# Nanobody variants against ribosomal RNA small subunit methyltransferase G

The nanobody covers a patch of strands, adjoining loops and helices on ribosomal RNA small subunit methyltransferase G from Actinomycetota. This surface mixes acidic side chains and arginines with exposed backbone and a few nonpolar spots. All structures and outcomes here are computed predictions that no measurement has verified.

Target sequence: MAAGVVSALARLDAALGLGLPASADDRLRRFEVLLRERALPYGLIAETDSGRIWERHVLDCLRAAAVVEPTDRAAYDLGSGAGLPGVVVAIARPGLEVLLVESRRRRAAFLELAAEQLELPNVTVVGRRVEDLGDRVDLCFARALAPLQRSWAMARRLLRPGGRLVYFAGRGSRAPERLLGAVSIRLLETSVLERSGPLVIMTQQ

Starting nanobody: QLQLVESGGGLVQAGGSMRLSCAASRNIADYFVGWHRQAPGKQRELVAKISGGKAMYADSVKGRFTISRDNTKNTVYLQMNSLKVEDTAVYYCAARPKGRAGYYWGQGTQVTVSS

Predicted structure:
Amino acid sequence: MAAGVVSALARLDAALGLGLPASADDRLRRFEVLLRERALPYGLIAETDSGRIWERHVLDCLRAAAVVEPTDRAAYDLGSGAGLPGVVVAIARPGLEVLLVESRRRRAAFLELAAEQLELPNVTVVGRRVEDLGDRVDLCFARALAPLQRSWAMARRLLRPGGRLVYFAGRGSRAPERLLGAVSIRLLETSVLERSGPLVIMTQQ
Amino acid sequence: QLQLVESGGGLVQAGGSMRLSCAASRNIADYFVGWHRQAPGKQRELVAKISGGKAMYADSVKGRFTISRDNTKNTVYLQMNSLKVEDTAVYYCAARPKGRAGYYWGQGTQVTVSS
């Protein structure tokens, strides 16, 4: 019995209490393949990441699932790009409707392919600019979108009271002490992903 | 405003079949449409949807349930075959205009599967 070998996915799940659905491991690996075979050649993720897609993109994004609460119904993935983190969160949280917001046509087409091939009924691709959205949701995600202050400004008007922005910050980042309209700001950190910066979670008034 | 009214629920034995209908008060041809369910003590979950003319299903119902729509009647259907006790829930019809985040919901119809 090989009881001592624990995958990075399993360690992350345990560290963050993700409680992943049974199908998640398979779907996450299939998404890794799509990222490598389709997103990477089309420049949707950096070529320098080609040897590290699993940890740098998939596991990195999976941390955002820890922020999802059972009562959350809908989320925007703002400027989704290659579906990071939105596709990963949708796999981890089948009860959450994830709207992948991406105005670039080629990128939106990749997102449609991913939702279809991964069989993700809780994903919808929204081919609009963030500023053209009008509905409020429970969560917004921002990864490689804009600096924190600007990302917060974009997310605020799209969040219901008590809704949260989950912002993917760089290594060594600190949470701002305050932001206009934020009733709380907190960090989520884990030692499992040493090379990742924290998630900054900002709650809308 | 759009109103959605479900019908067709009730009591059925395990292994049986049931068809749910959802009548919309206006044309919904350009809407994303779907079915959700909520079992006692659980969160509401997506069961099936039609997006871009393609049906998609939750893992728990694949191969047993079929979603369809009839745009001439503004009606959405859910055919449920090989029903299991764990399919017992209130089933909700949902419709969402293209480009919007919010759903219109029906009142729900109870489906009870007895062993």

Numbering is sequential along each chain and follows no antibody scheme. Each mutant makes one substitution in the reference, the best binder so far, and is compared with it.

## 1. R100Y

Binder R100, in CDR3, lies against target D135 and forms a salt bridge with it. With tyrosine in its place, computed binding goes down, and the starting design remains the reference. The mutant cannot be placed reliably on the target, so its contacts are unknown. Losing the positive charge beside the aspartate is a plausible cause.

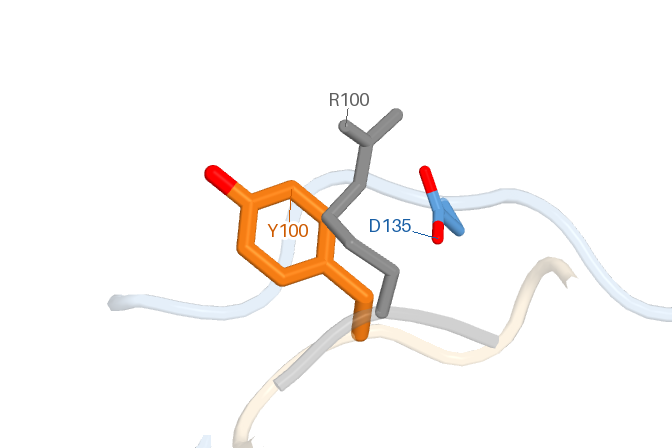
R100Y beside target D135, with the old side chain in gray, the new one in orange and target residues in blue. The close-ups each come from a single predicted structure, whose polar contacts are dashed; some don't hold up in repeat predictions, and the text doesn't count them.

## 2. G102N

Binder G102, also in CDR3, has no side chain and only grazes target D135. Computed binding goes up with asparagine, and G102N joins the reference. The new residue hydrogen-bonds to target R160 and the backbone of target R136. These bonds probably outweigh the loss of packing between binder R96 and target T124.

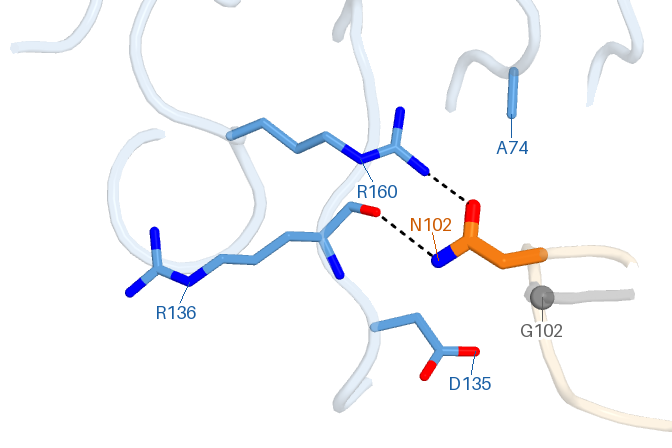
G102N with target A74, D135, R136 and R160.

## 3. A101Y

Binder A101 in CDR3 nestles against target Y76, L99 and D135, and its backbone hydrogen-bonds to that aspartate. Tyrosine sends computed binding down, so alanine stays.

Y101 keeps the backbone bond but trades target Y76 for A74. Among several shifts elsewhere, binder R100 stops packing against target D135, and binder N102 loses its bond to target R160. The large ring may displace its neighbours in the loop.

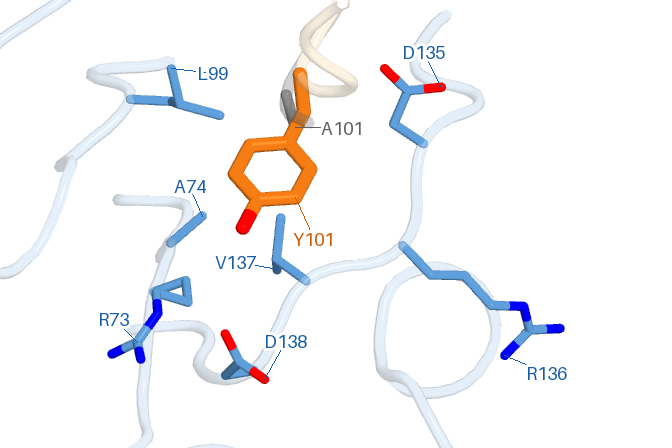
A101Y among target residues including A74, L99 and D135.

## 4. Y57L

Leucine replaces binder Y57, a CDR2 residue in marginal contact with target P121. Computed binding is about the same, and the reference keeps tyrosine. Leucine makes equally little contact with the proline, which suggests that neither side chain contributes much to the interface.

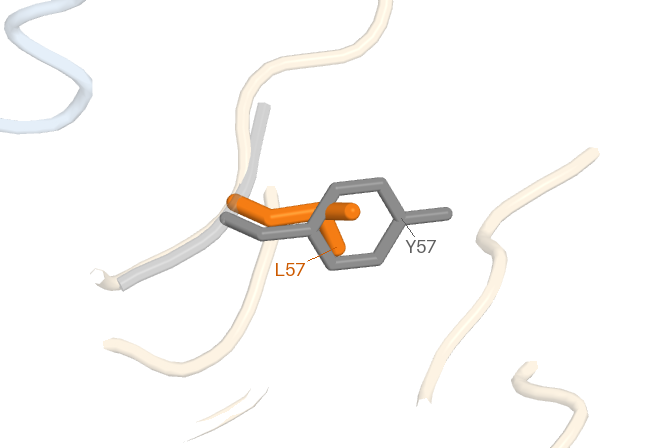
Y57L, with no target residue near enough to be drawn.

## 5. N102D

Binder N102 hydrogen-bonds to target R160 and the R136 backbone. Aspartate has nearly the same shape but carries a negative charge. Computed binding goes down sharply, and asparagine is retained.

No dependable arrangement of the complex emerges, so the explanation is tentative. Aspartate might seem a good partner for arginine, but it lacks the amide's hydrogen-bond donor and would bring a like charge near target D135.

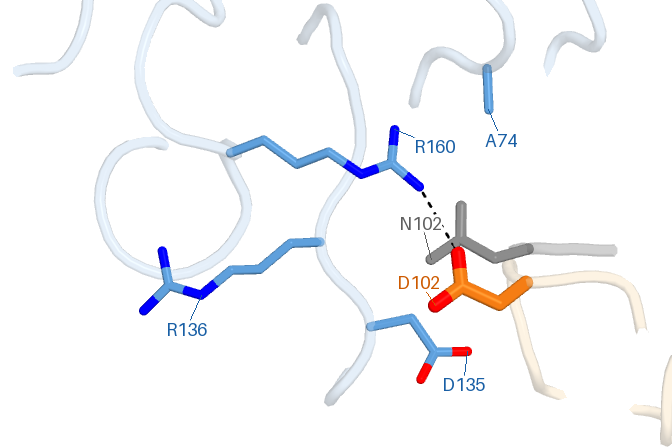
N102D with target A74, D135, R136 and R160.

## 6. R100S

This mutant puts a small, neutral serine in place of binder R100, which both packs and pairs its charge with target D135. Computed binding goes down, leaving the reference as it is. Serine hydrogen-bonds to the aspartate but cannot form a salt bridge. Since tyrosine also fares worse, the position seems to favor arginine's positive charge.

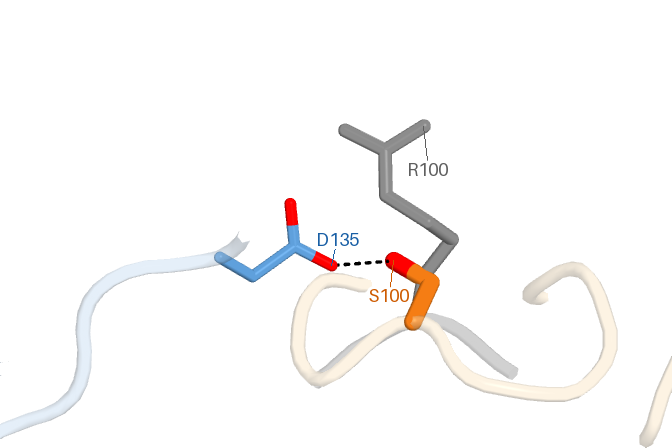
R100S beside target D135.

## 7. I28T

Binder I28 sits in CDR1 and has no consistent contact with the target. With the smaller, more polar threonine, computed binding goes up by a large margin, and I28T is carried forward.

T28 has no lasting contact either, and binder K49 loses a salt bridge to target E97. The contacts do not explain the gain, though an effect on the shape of CDR1 is possible.

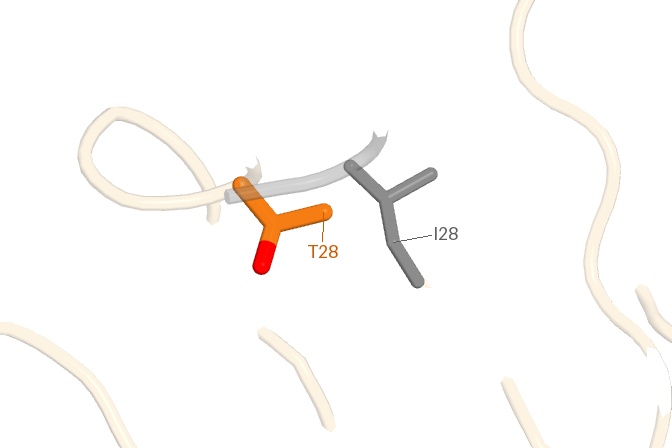
I28T, with no target residue within drawing distance.

## 8. K54G

Binder K54 in CDR2 forms a salt bridge with E116 on a target helix. When glycine replaces it, computed binding goes down steeply, so lysine stays. G54 makes no stable contact with the target. The missing interaction with the glutamate is the likely cost, and glycine may also loosen the loop.

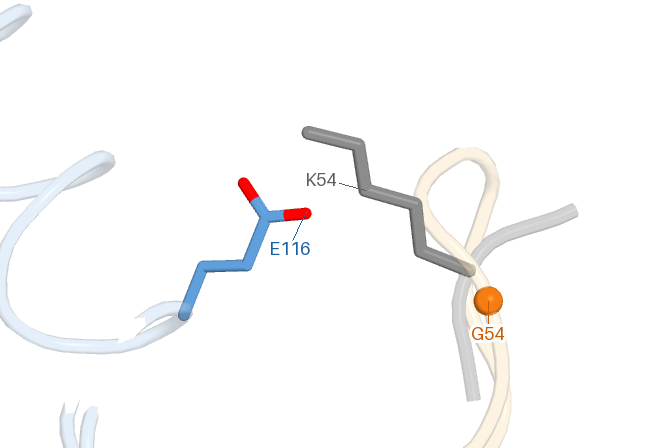
K54G beside target E116.

## 9. F32I

Binder F32 in CDR1 rests on T124 in a target strand. Exchanging its ring for a branched isoleucine drives computed binding strongly up, and this mutant becomes the reference.

I32 touches the same threonine, while other contacts shift. Binder K98 gains a salt bridge with target E112, binder K54 packs against target E116, and binder Q43 trades packing against target P70 for a hydrogen bond to target R73. Binder R100 loses its packing against target D135. The smaller side chain may let the whole nanobody settle more favorably.

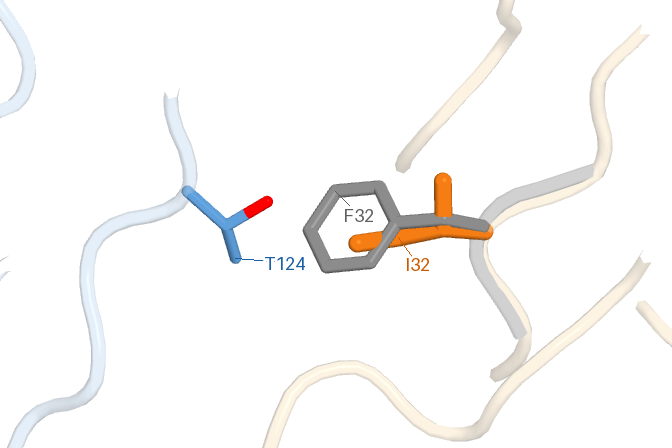
F32I beside target T124.

## 10. A58I

Binder A58 in CDR2 just brushes target P121, and isoleucine adds nonpolar bulk there. Computed binding holds roughly level, and the substitution is not kept. I58 still scarcely reaches the proline, while binder K98 loses its packing against target T124. The extra carbons apparently find little surface to cover.

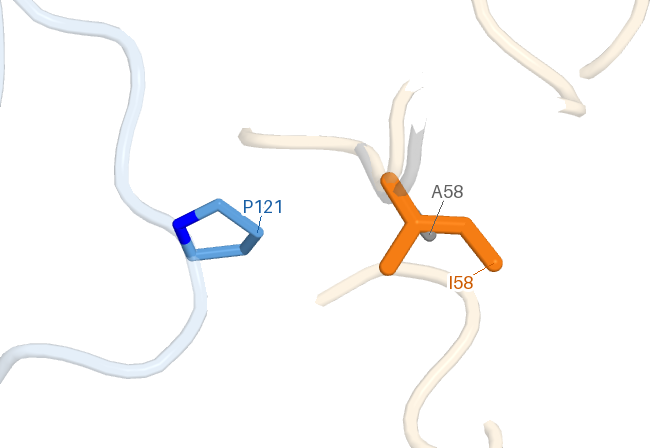
A58I beside target P121.

## 11. K98R

Binder K98 in CDR3 forms a salt bridge with target E112 and leans on target T124. Arginine leaves computed binding essentially unchanged, and the reference keeps lysine. R98 preserves the salt bridge but not the packing. Binder R100 regains packing against target D135 as binder K54 loses it against target E116, so these small changes may cancel.

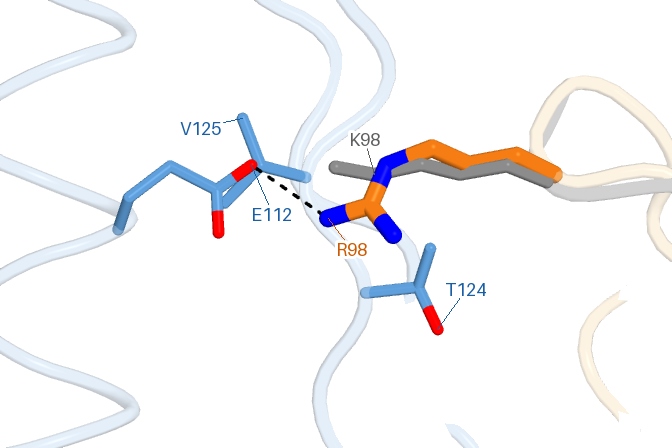
K98R with target E112, T124 and V125.

## 12. M56Y

Tyrosine replaces binder M56, a CDR2 residue lying across target E116 and P121. Computed binding goes far down, and methionine is retained. Y56 touches only the proline, and binder K98 no longer packs against target T124. A flexible methionine can probably follow the surface between helix and loop in a way that a rigid ring cannot.

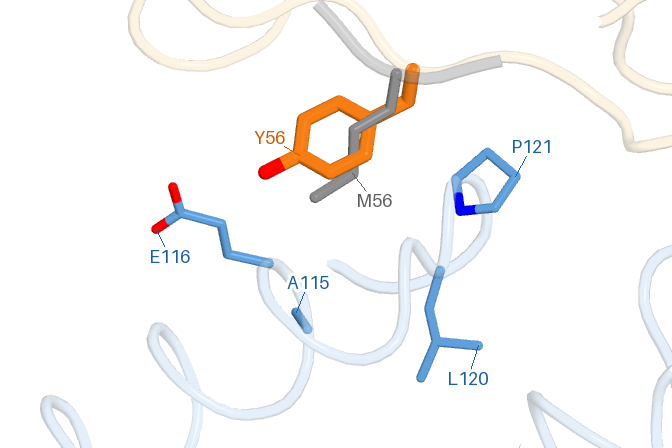
M56Y with target A115, E116, L120 and P121.

## 13. Y103N

Binder Y103 in CDR3 lies against target E97 and hydrogen-bonds to it. With the shorter asparagine, computed binding hardly moves, and the reference stands.

N103 has no persistent target contact, and a few contacts elsewhere disappear, including the bond from binder Q43 to target R73. Binder R96 gains packing against target E97, which may compensate. Alternatively, the tyrosine's contacts may be worth little.

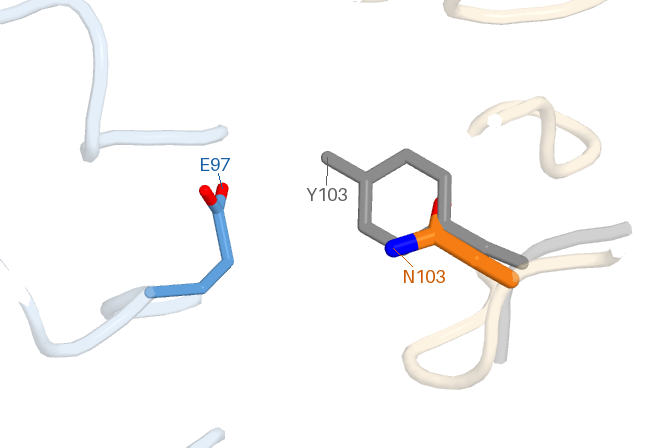
Y103N beside target E97.

## 14. A101Y

This substitution returns in a reference that now includes I28T and F32I. Here binder A101 touches target L99 and D135, with a backbone hydrogen bond to the latter. Computed binding again goes down, and alanine stays.

The ring adds contacts with target A74 and E97. However, binder I32 and K98 both lose their packing against target T124, and binder N102 loses its backbone bond to target D135. In both backgrounds, bulk here appears to disturb the fit elsewhere.

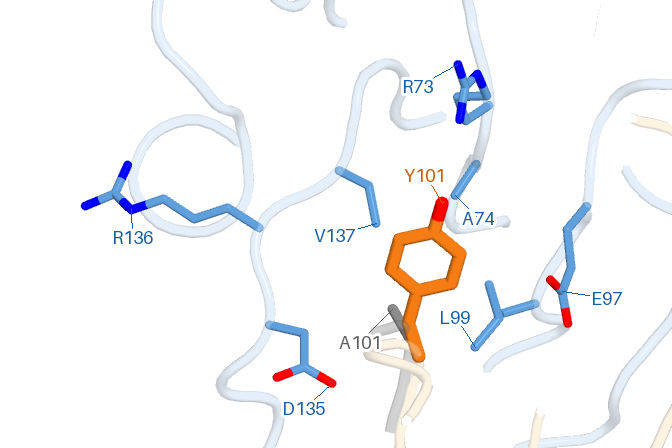
A101Y among target residues including A74, E97, L99 and D135.

## 15. K98V

Valine removes the charge and reach of binder K98, which pairs with target E112 and touches target T124. Computed binding stays about level, so the reference is unchanged. V98 makes only glancing contact with target R128. Because lysine, arginine and valine perform alike, the salt bridge probably adds little, and it is unlikely to explain the gain from F32I.

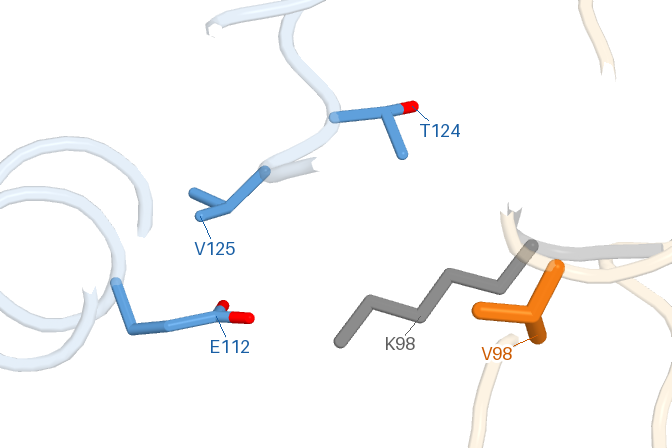
K98V with target E112, T124 and V125.

## The best design and what the target favors

The best design of the series is mutant 9, which combines I28T, F32I and G102N. Its computed binding is far above that of the start, and its interface is predicted with confidence.

Final sequence: QLQLVESGGGLVQAGGSMRLSCAASRNTADYIVGWHRQAPGKQRELVAKISGGKAMYADSVKGRFTISRDNTKNTVYLQMNSLKVEDTAVYYCAARPKGRANYYWGQGTQVTVSS

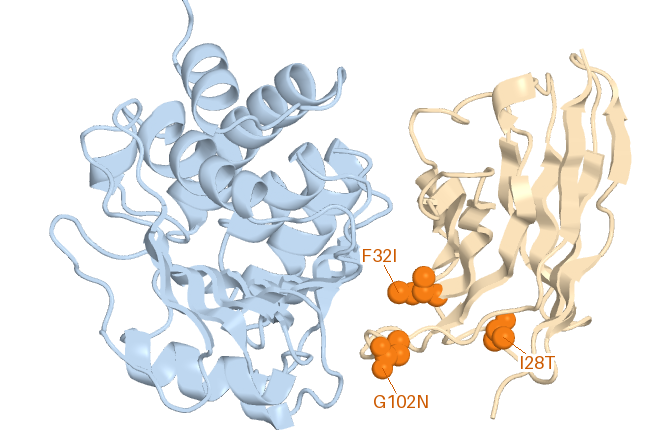
The whole final complex, with the target in pale blue, the binder in pale orange and side chains that differ from the start as orange spheres.

Around target D135 and R160, the predictions favor a positive arginine at binder position 100, a small alanine at 101 and a neutral amide at 102. In the final model, binder N102 hydrogen-bonds to both of these target residues. Around target E116 and P121, the predictions favor a long, positive lysine at binder position 54 and a flexible methionine at 56. In CDR1, they prefer isoleucine to phenylalanine at 32, against target T124, and threonine to isoleucine at 28, away from direct contact.

Binder K49 also bonds to the target backbone at P121 and V123, while binder D59, K62 and R96 form salt bridges with target R27, E119 and E97, respectively. No mutant tests their importance. Binder positions 57, 58, 98 and 103 tolerate the substitutions tried but gain nothing from them.

The predictions weigh against tyrosine at binder positions 56 and 101, removal of the side chain at 54, loss of the positive charge at 100 and a negative charge at 102.